Q: The target is a DUF1905 domain-containing protein from Actinomycetes, and the binder is a nanobody.

Target sequence: MKPSFEFTSELTPWESKPSVYFLQVPPDVGANVNDVPTPPRGFGSIAVEVTIGGSTWNTSIFPISSEPDSFFLPVKAAVRRAEGLDEGDLVHATIQLV

Starting nanobody: DVQLVESGGGLVQPGGSLRLSCAASGFVSRIDVMGWFRQAPGKEREFIGAIIIEEGLTFYAVSVKGRFTISRDNSKNTLYLQMNSLRPEDTAVYYCAALLPYRGGYEPDQLYWGQGTLVTVSS

Predicted structure:
């Protein structure tokens, strides 16, 4: 049984590619994620299943180099359209480690 | 399998620029993430930056952000690292890496490495 975590973060455009959007996994949640042993993947990434509203999909979260215990979670355009998400929205997400 | 071959390393003066290439061959359509690491003598291998293939999203270590740029030529399966404003502390062997997620339920994700290319920044 793999643990899951919940958080709410602001949907934010990626600075160098603003057509791509992400959510920050905040450091308090990310610290708990880091406490779970995960297989090494070489980029510090962690494989997750993500649920936002009615959308569930597999992706990875990646470490934020400037912010210990934080990760970023890319949110693909199809999910943003299906869930009606726009820049700046507060988005509730559940991640389950896989 | 994936094979990664780096090229473009060499000697460069501080403040200079250099572009590294990483040619990928084999099961390249399954690559999820590609990126660059470096290892200076006597130090641990350090993450430099990566590209998430599906999203085209690049992200970087703080030490190189703003100076190094990752790009990819999809038609040639080649990853690039453009290094600008080079400093002596950037001296290292630079490694290309690729992550192939394998979700068949019985095999772990596979991480592949190139053999490295030496970059020396010295006056």

What site does the nanobody cover?

A: A largely aromatic one. Target Phe43 sits among nonpolar binder side chains, while the CDR2 loop covers target Trp14, Phe62 and Phe72, and CDR3 reaches target Arg41. Numbering is sequential along each chain, not by an antibody scheme. All structures and outcomes here are computed, not measured, and real binding may differ.

Q: The first round tries Met34→Gln in CDR1 and Leu57→Ile in CDR2. Is this variant expected to keep, gain or lose binding?

A: Likely to keep it. Ile57 preserves leucine's packing against target Trp14 and Phe72 and adds Val20, while binder residue 34 only grazes target Phe43 either way. The starting sequence remains the working design, on which the next round builds.

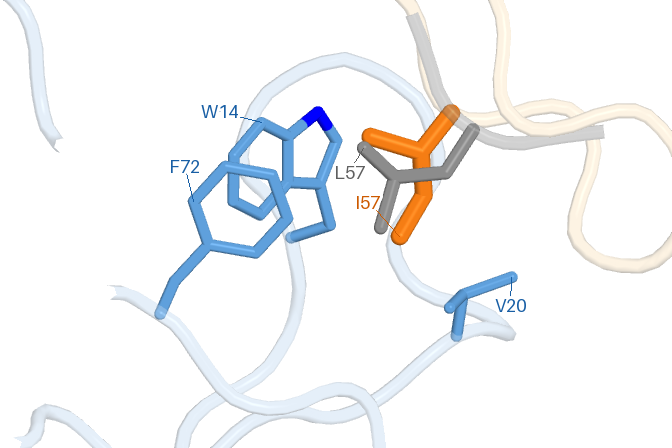
Leu57→Ile is shown near target Trp14, Val20 and Phe72, with the old side chain gray, the new one orange and target residues blue. Throughout, dashed lines are the polar contacts of just the one model drawn; the description keeps to bonds found in a majority of the models.

Q: Does the nanobody bind better with Val33→Leu, Glu55→Gln, Ala97→Met and Arg103→Tyr?

A: No, it is predicted to bind far worse, with no reliable placement on the target. Binder Val33 normally rests against target Phe43 and Phe62, and binder Ala97 lies near Phe43, so larger residues may crowd that patch. Binder Glu55 meets target Lys17 and Pro74, whereas binder Arg103 has no stable partner. No single substitution can be blamed.

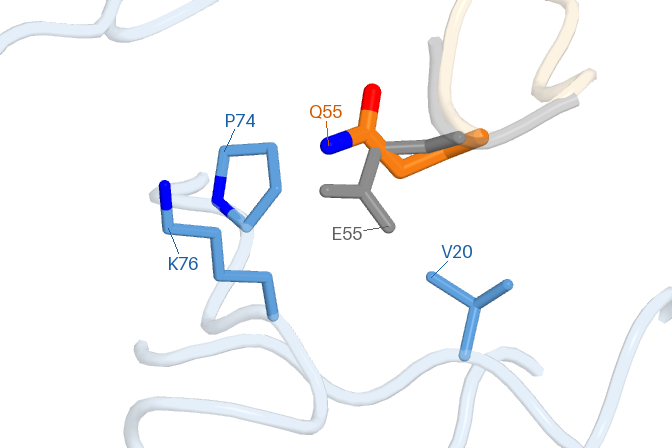
Glu55→Gln is shown with target Val20, Pro74 and Lys76.

Q: Are Leu57→Asn, Thr58→His, Leu99→Met and Leu111→Phe likely to harm binding?

A: Yes, likely very harmful, and no convincing complex emerges. Polar Asn57 replaces a leucine lying against target Trp14 and Phe72, beside binder Thr58's backbone hydrogen bond to Trp14. Both replaced CDR3 leucines touch target Phe43, so two hydrophobic patches may suffer at once.

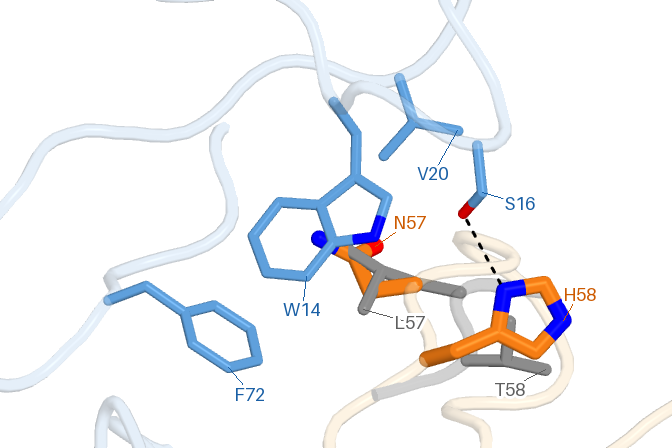
Leu57→Asn and Thr58→His are shown with target Trp14, Ser16, Val20 and Phe72.

Q: Should Val33→Gly, Gly35→Tyr, Phe59→His and Leu99→Phe keep, gain or lose binding?

A: Likely to lose a great deal, leaving the binding position uncertain. Gly33 removes a side chain from target Phe43 and Phe62, and His59 offers target Phe62 and Phe72 a more polar ring. Tyr35 and Phe99 add bulk near target Phe43, where there may be little room.

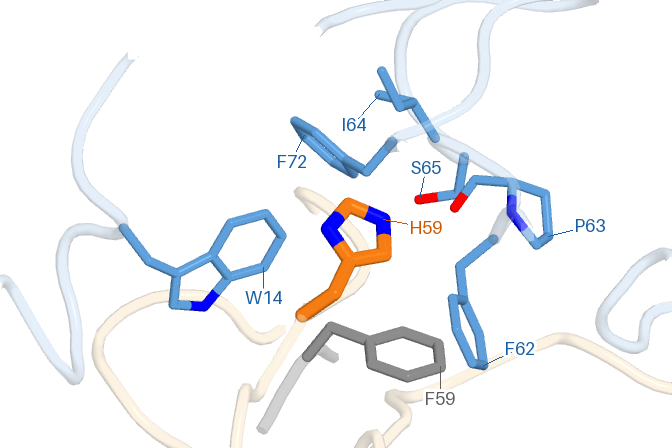
Phe59→His is shown with target Trp14, Phe62, Ser65 and Phe72.

Q: Is binding better with Asp32→His alone, in CDR1?

A: Yes, predicted to be better. Aspartate only brushes target Ser60, whereas histidine forms a hydrogen bond with it, probably because the ring places a nitrogen within reach of the hydroxyl. His32 joins the working design.

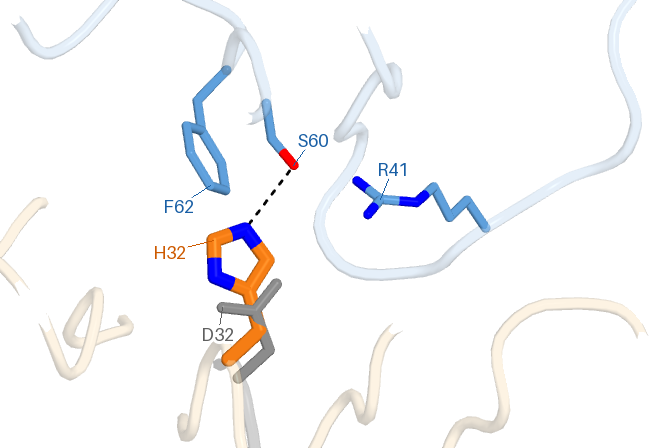
Asp32→His is shown with target Arg41, Ser60 and Phe62.

Q: Is His32→Ala with Pro101→Leu likely to be harmful?

A: Yes, likely very harmful. Alanine cannot keep the bond to target Ser60, and binder Leu99 leaves target Arg41, though binder Ala97 now meets target Phe43. Position 101 has no lasting contact either way, but losing proline might loosen CDR3.

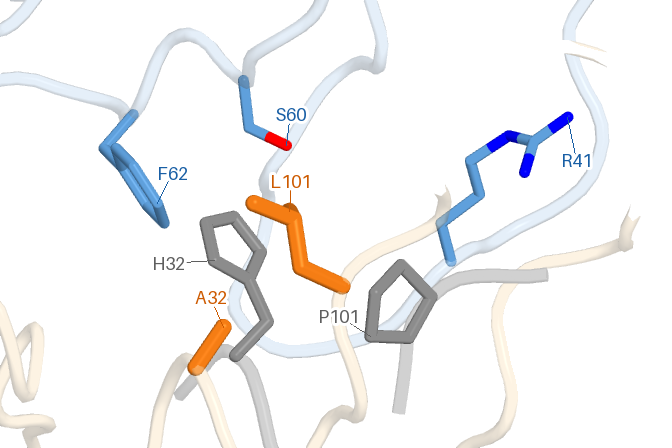
His32→Ala and Pro101→Leu are shown with target Arg41, Ser60 and Phe62.

Q: What is expected of Leu57→Ile, Thr58→Ile, Asp109→Gln and Leu111→Glu: binding kept, gained or lost?

A: Likely gained, and all four enter the working design. In CDR2, Ile57 adds target Pro74 to the Trp14, Val20 and Phe72 it already covers. Ile58 retains the hydrogen bond to target Trp14, which uses its backbone. In CDR3, Gln109 gives up the salt bridge to target Arg41, but Glu111 lies against that arginine and hydrogen-bonds to the backbone of target Gly42. Fuller packing and this new bond may outweigh the loss, though the credit cannot be divided.

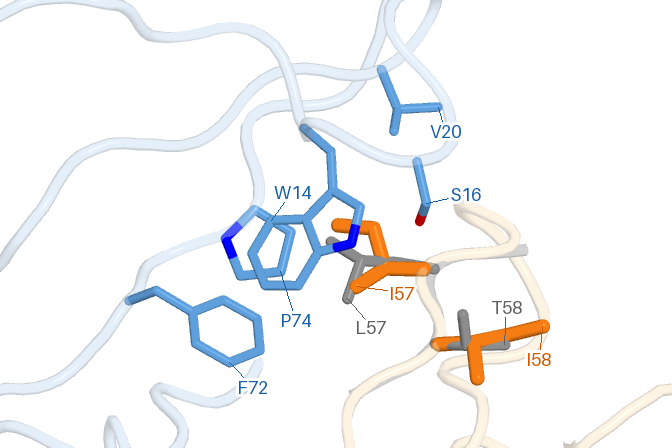
Leu57→Ile and Thr58→Ile are shown with target Trp14, Val20, Phe72 and Pro74.

Q: Does Leu99→Asp, in CDR3, improve binding?

A: No, predicted binding is worse. Aspartate still touches target Phe43, and adds a salt bridge to target Arg41 and a hydrogen bond to Ser45. These may not repay the cost of stripping water from a charge beside an aromatic ring, where leucine sits comfortably.

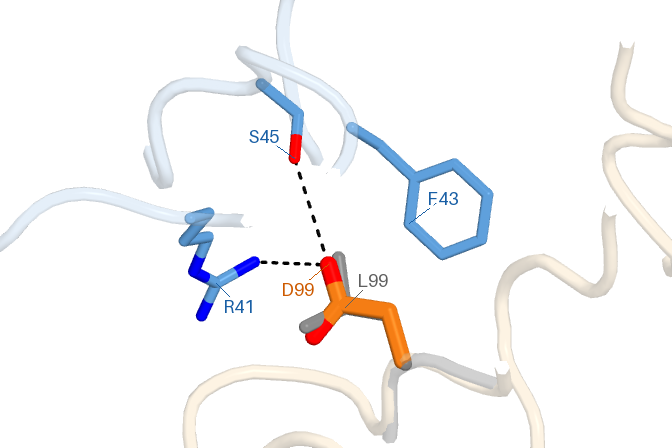
Leu99→Asp is shown with target Arg41, Phe43 and Ser45.

Q: Would Ile52→Tyr, Ile57→Arg, Phe59→Met and Tyr102→Ile be harmful?

A: Yes, likely severely so, with no dependable bound structure. The three original CDR2 residues all converge on target Phe72, so added bulk, a charge and a lost ring plausibly spoil their shared fit. The round also replaces the CDR3 tyrosine that lies on target Ala47 and Val98.

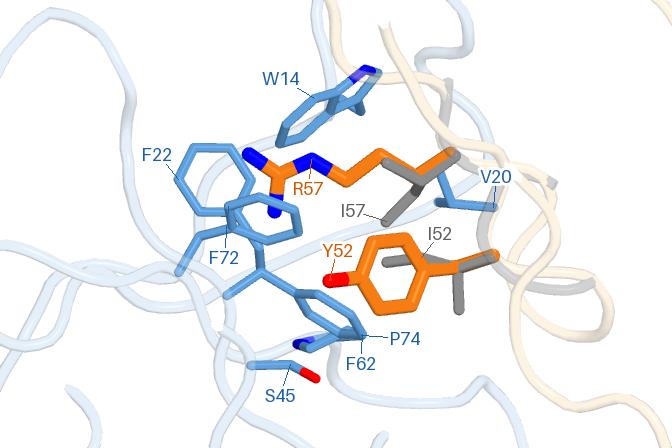
Ile57→Arg and Ile52→Tyr are overlaid on the earlier design's pose, with target Trp14, Phe62, Phe72 and Pro74.

Q: Is a variant with Met34→Gln and Tyr106→Gly expected to keep, gain or lose binding?

A: Likely to gain it, and the working design takes both. The contacts do not explain why: residue 34 still just skims target Phe43, and CDR3 residue 106 has no consistent partner before or after.

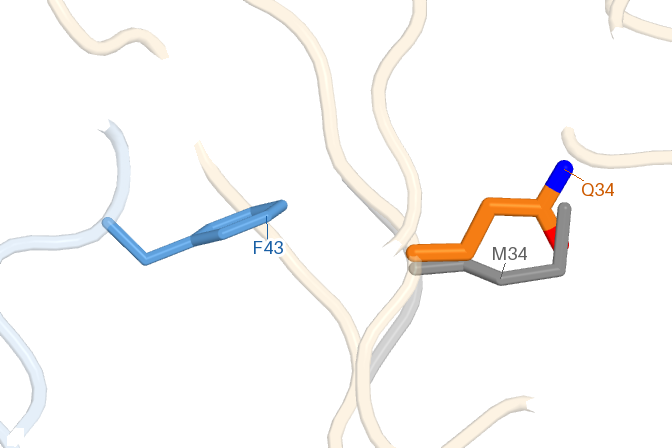
Met34→Gln is shown with target Phe43.

Q: Does the nanobody bind better with Glu107→Tyr and Pro108→His in CDR3?

A: No, it is expected to bind worse. Unlike glutamate, Tyr107 reaches target Leu97 and Val98, pairing backbones with the latter, and binder Gln109 engages target Ala47 and Ser60. However, binder Tyr102 leaves Ala47, and His108 loses proline's faint touch on target Arg41. Rearranging the loop may cost more than the new contacts return.

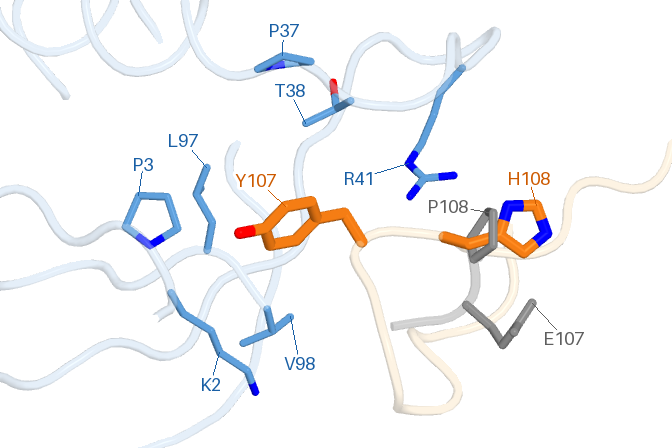
Glu107→Tyr and Pro108→His are shown near target Arg41, Leu97 and Val98, with the old binder overlaid on the new pose.

Q: Are Ile52→Trp and Gly56→Gln in CDR2 likely to hurt?

A: Yes, likely a great deal, and the nanobody has no trustworthy placement. Tryptophan may be too large for isoleucine's space against target Phe62 and Phe72. Binder Gly56 hardly meets target Lys17, but its flexibility may help the loop turn.

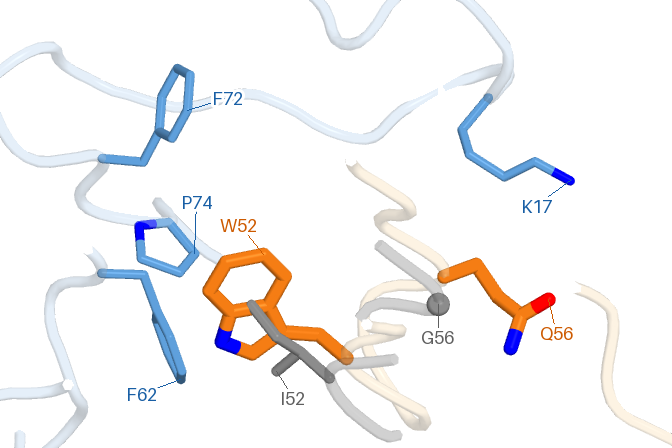
Ile52→Trp and Gly56→Gln are shown with target Lys17, Phe62, Phe72 and Pro74.

Q: With Arg30→Asp, Gln34→Met, Gln109→Glu and Glu111→Asp, is binding kept, gained or lost?

A: Likely lost. Glu109 settles against target Ala47 and bonds to Ser60, while binder His32 loses its own bond to that serine, perhaps a poor exchange. Asp111 keeps the bond to target Gly42, and binder positions 30 and 34 still make little or no contact.

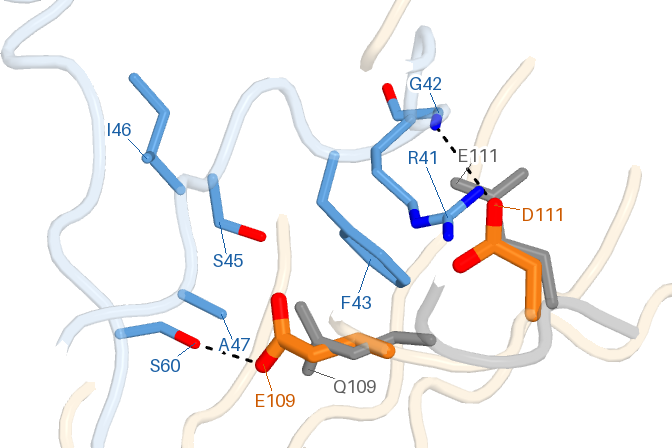
Gln109→Glu and Glu111→Asp are shown with target Arg41, Gly42, Ala47 and Ser60.

Q: Do Gly56→Ala, Ile57→Trp, Tyr102→Trp and Glu111→Asp give better binding?

A: No, far worse in the prediction. Trp57 reaches further, to target Tyr21 and Phe22, and Trp102 adds target Asn58. Yet binder Ile52 leaves target Phe72, binder Glu55 loses target Lys17 and Pro74, and Asp111 no longer bonds to target Gly42. Extra bulk at 56 and 57 may shift CDR2 out of place.

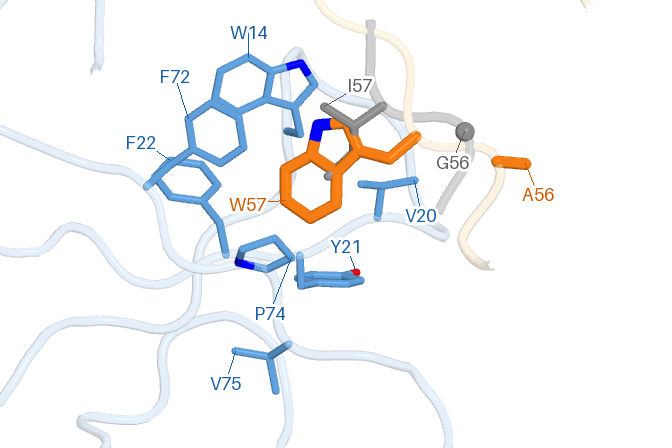
Ile57→Trp and Gly56→Ala are shown with target Trp14, Tyr21, Phe22, Phe72 and Pro74.

Q: Is Leu100→Val with Glu111→Asp likely to be harmful?

A: Yes, likely harmful. Asp111 holds the backbone of target Gly42 as glutamate does, and neither residue at 100 steadily touches the target. The losses lie elsewhere: binder His32 no longer bonds to target Ser60, and binder Tyr102 slips off target Ala47.

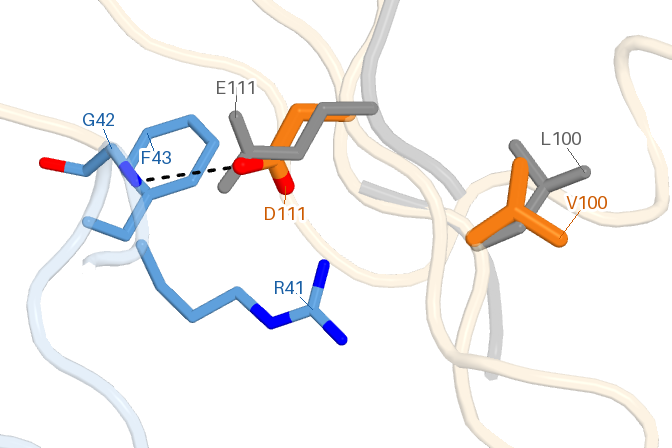
Glu111→Asp and Leu100→Val are shown with target Arg41, Gly42 and Phe43.

Q: Should Leu100→Val on its own keep, gain or lose binding?

A: Likely to lose a great deal. The same contacts disappear, as does binder Phe47's packing on target Phe43. Leu100 may brace the binding loops in a way that shorter, beta-branched valine cannot. Valine could thus account for the previous round's loss, though why Asp111 softens it is unclear.

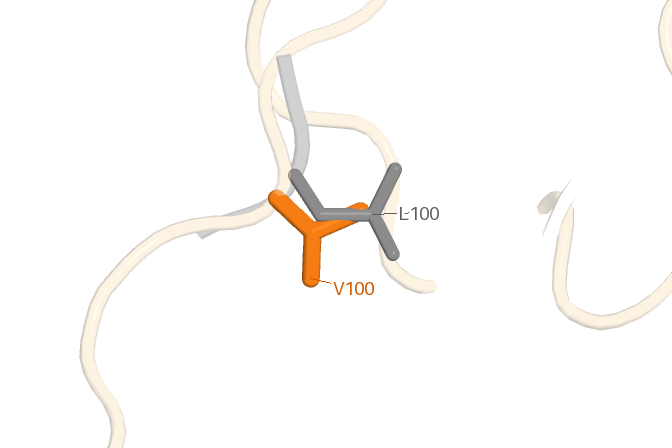
Leu100→Val is shown with no target residue near enough to draw.

Q: Is binding better with Gly56→Asp, Ile57→Phe, Tyr102→Leu and Pro108→Glu?

A: No, predicted to be far worse. Asp56 forms a salt bridge with target Lys17, but binder Glu55 loses its backbone bond to that lysine. Phe57 misses target Pro74, Leu102 loses target Ala47 and Val98, and Glu108 remains at the fringe of target Arg41. The new charge pair apparently cannot offset the poorer fit.

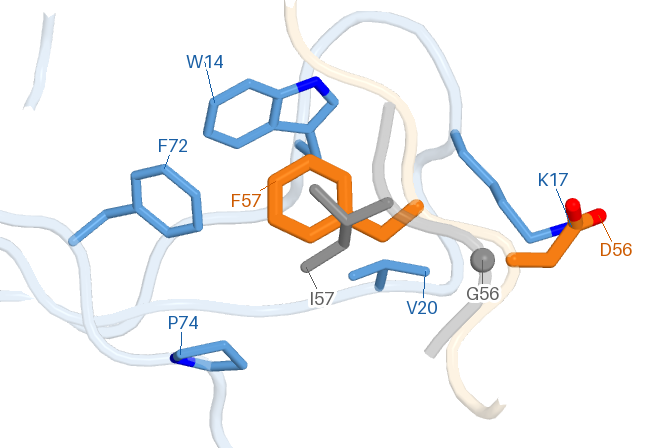
Ile57→Phe and Gly56→Asp are shown with target Trp14, Lys17, Val20, Phe72 and Pro74.

Q: Which design is best overall?

A: The one carrying Asp32→His, Met34→Gln, Leu57→Ile, Thr58→Ile, Tyr106→Gly, Asp109→Gln and Leu111→Glu. It is predicted to bind far better than the start, with a confidently modelled interface.

Final sequence: DVQLVESGGGLVQPGGSLRLSCAASGFVSRIHVQGWFRQAPGKEREFIGAIIIEEGIIFYAVSVKGRFTISRDNSKNTLYLQMNSLRPEDTAVYYCAALLPYRGGGEPQQEYWGQGTLVTVSS

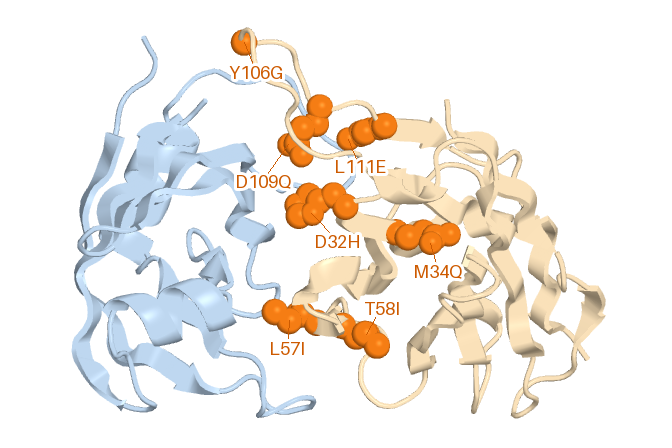
The final complex is shown with the target pale blue, the binder pale orange and the substituted side chains as orange spheres.

Q: What does this target want from a binder?

A: The predictions favor a close nonpolar fit around its aromatic residues. Binder Val33, Phe37, Phe47, Ala50, Ala97 and Leu99 surround target Phe43, while binder Ile52, Ile57 and Phe59 together cover target Trp14, Phe62 and Phe72.

Around that core, they favor hydrogen bonds from binder His32 to target Ser60 and from binder Glu111 to the backbone of target Gly42. The backbones of binder residues 55, 58 and 60 hold target Lys17, Trp14 and Ser65, and binder Tyr102 rests on target Ala47 and Val98.

Single substitutions argue against aspartate at binder position 99 and valine at 100, even though the latter has no steady target contact. Less certainly, since the substitutions come in groups, the predictions disfavor aromatic bulk at 52 or 57, polar residues at 57, and replacing Val33, Gly56, Phe59 or Tyr102. They tend to disfavor new contacts that disturb the CDR2 backbone bonds or the hold of His32 and Tyr102.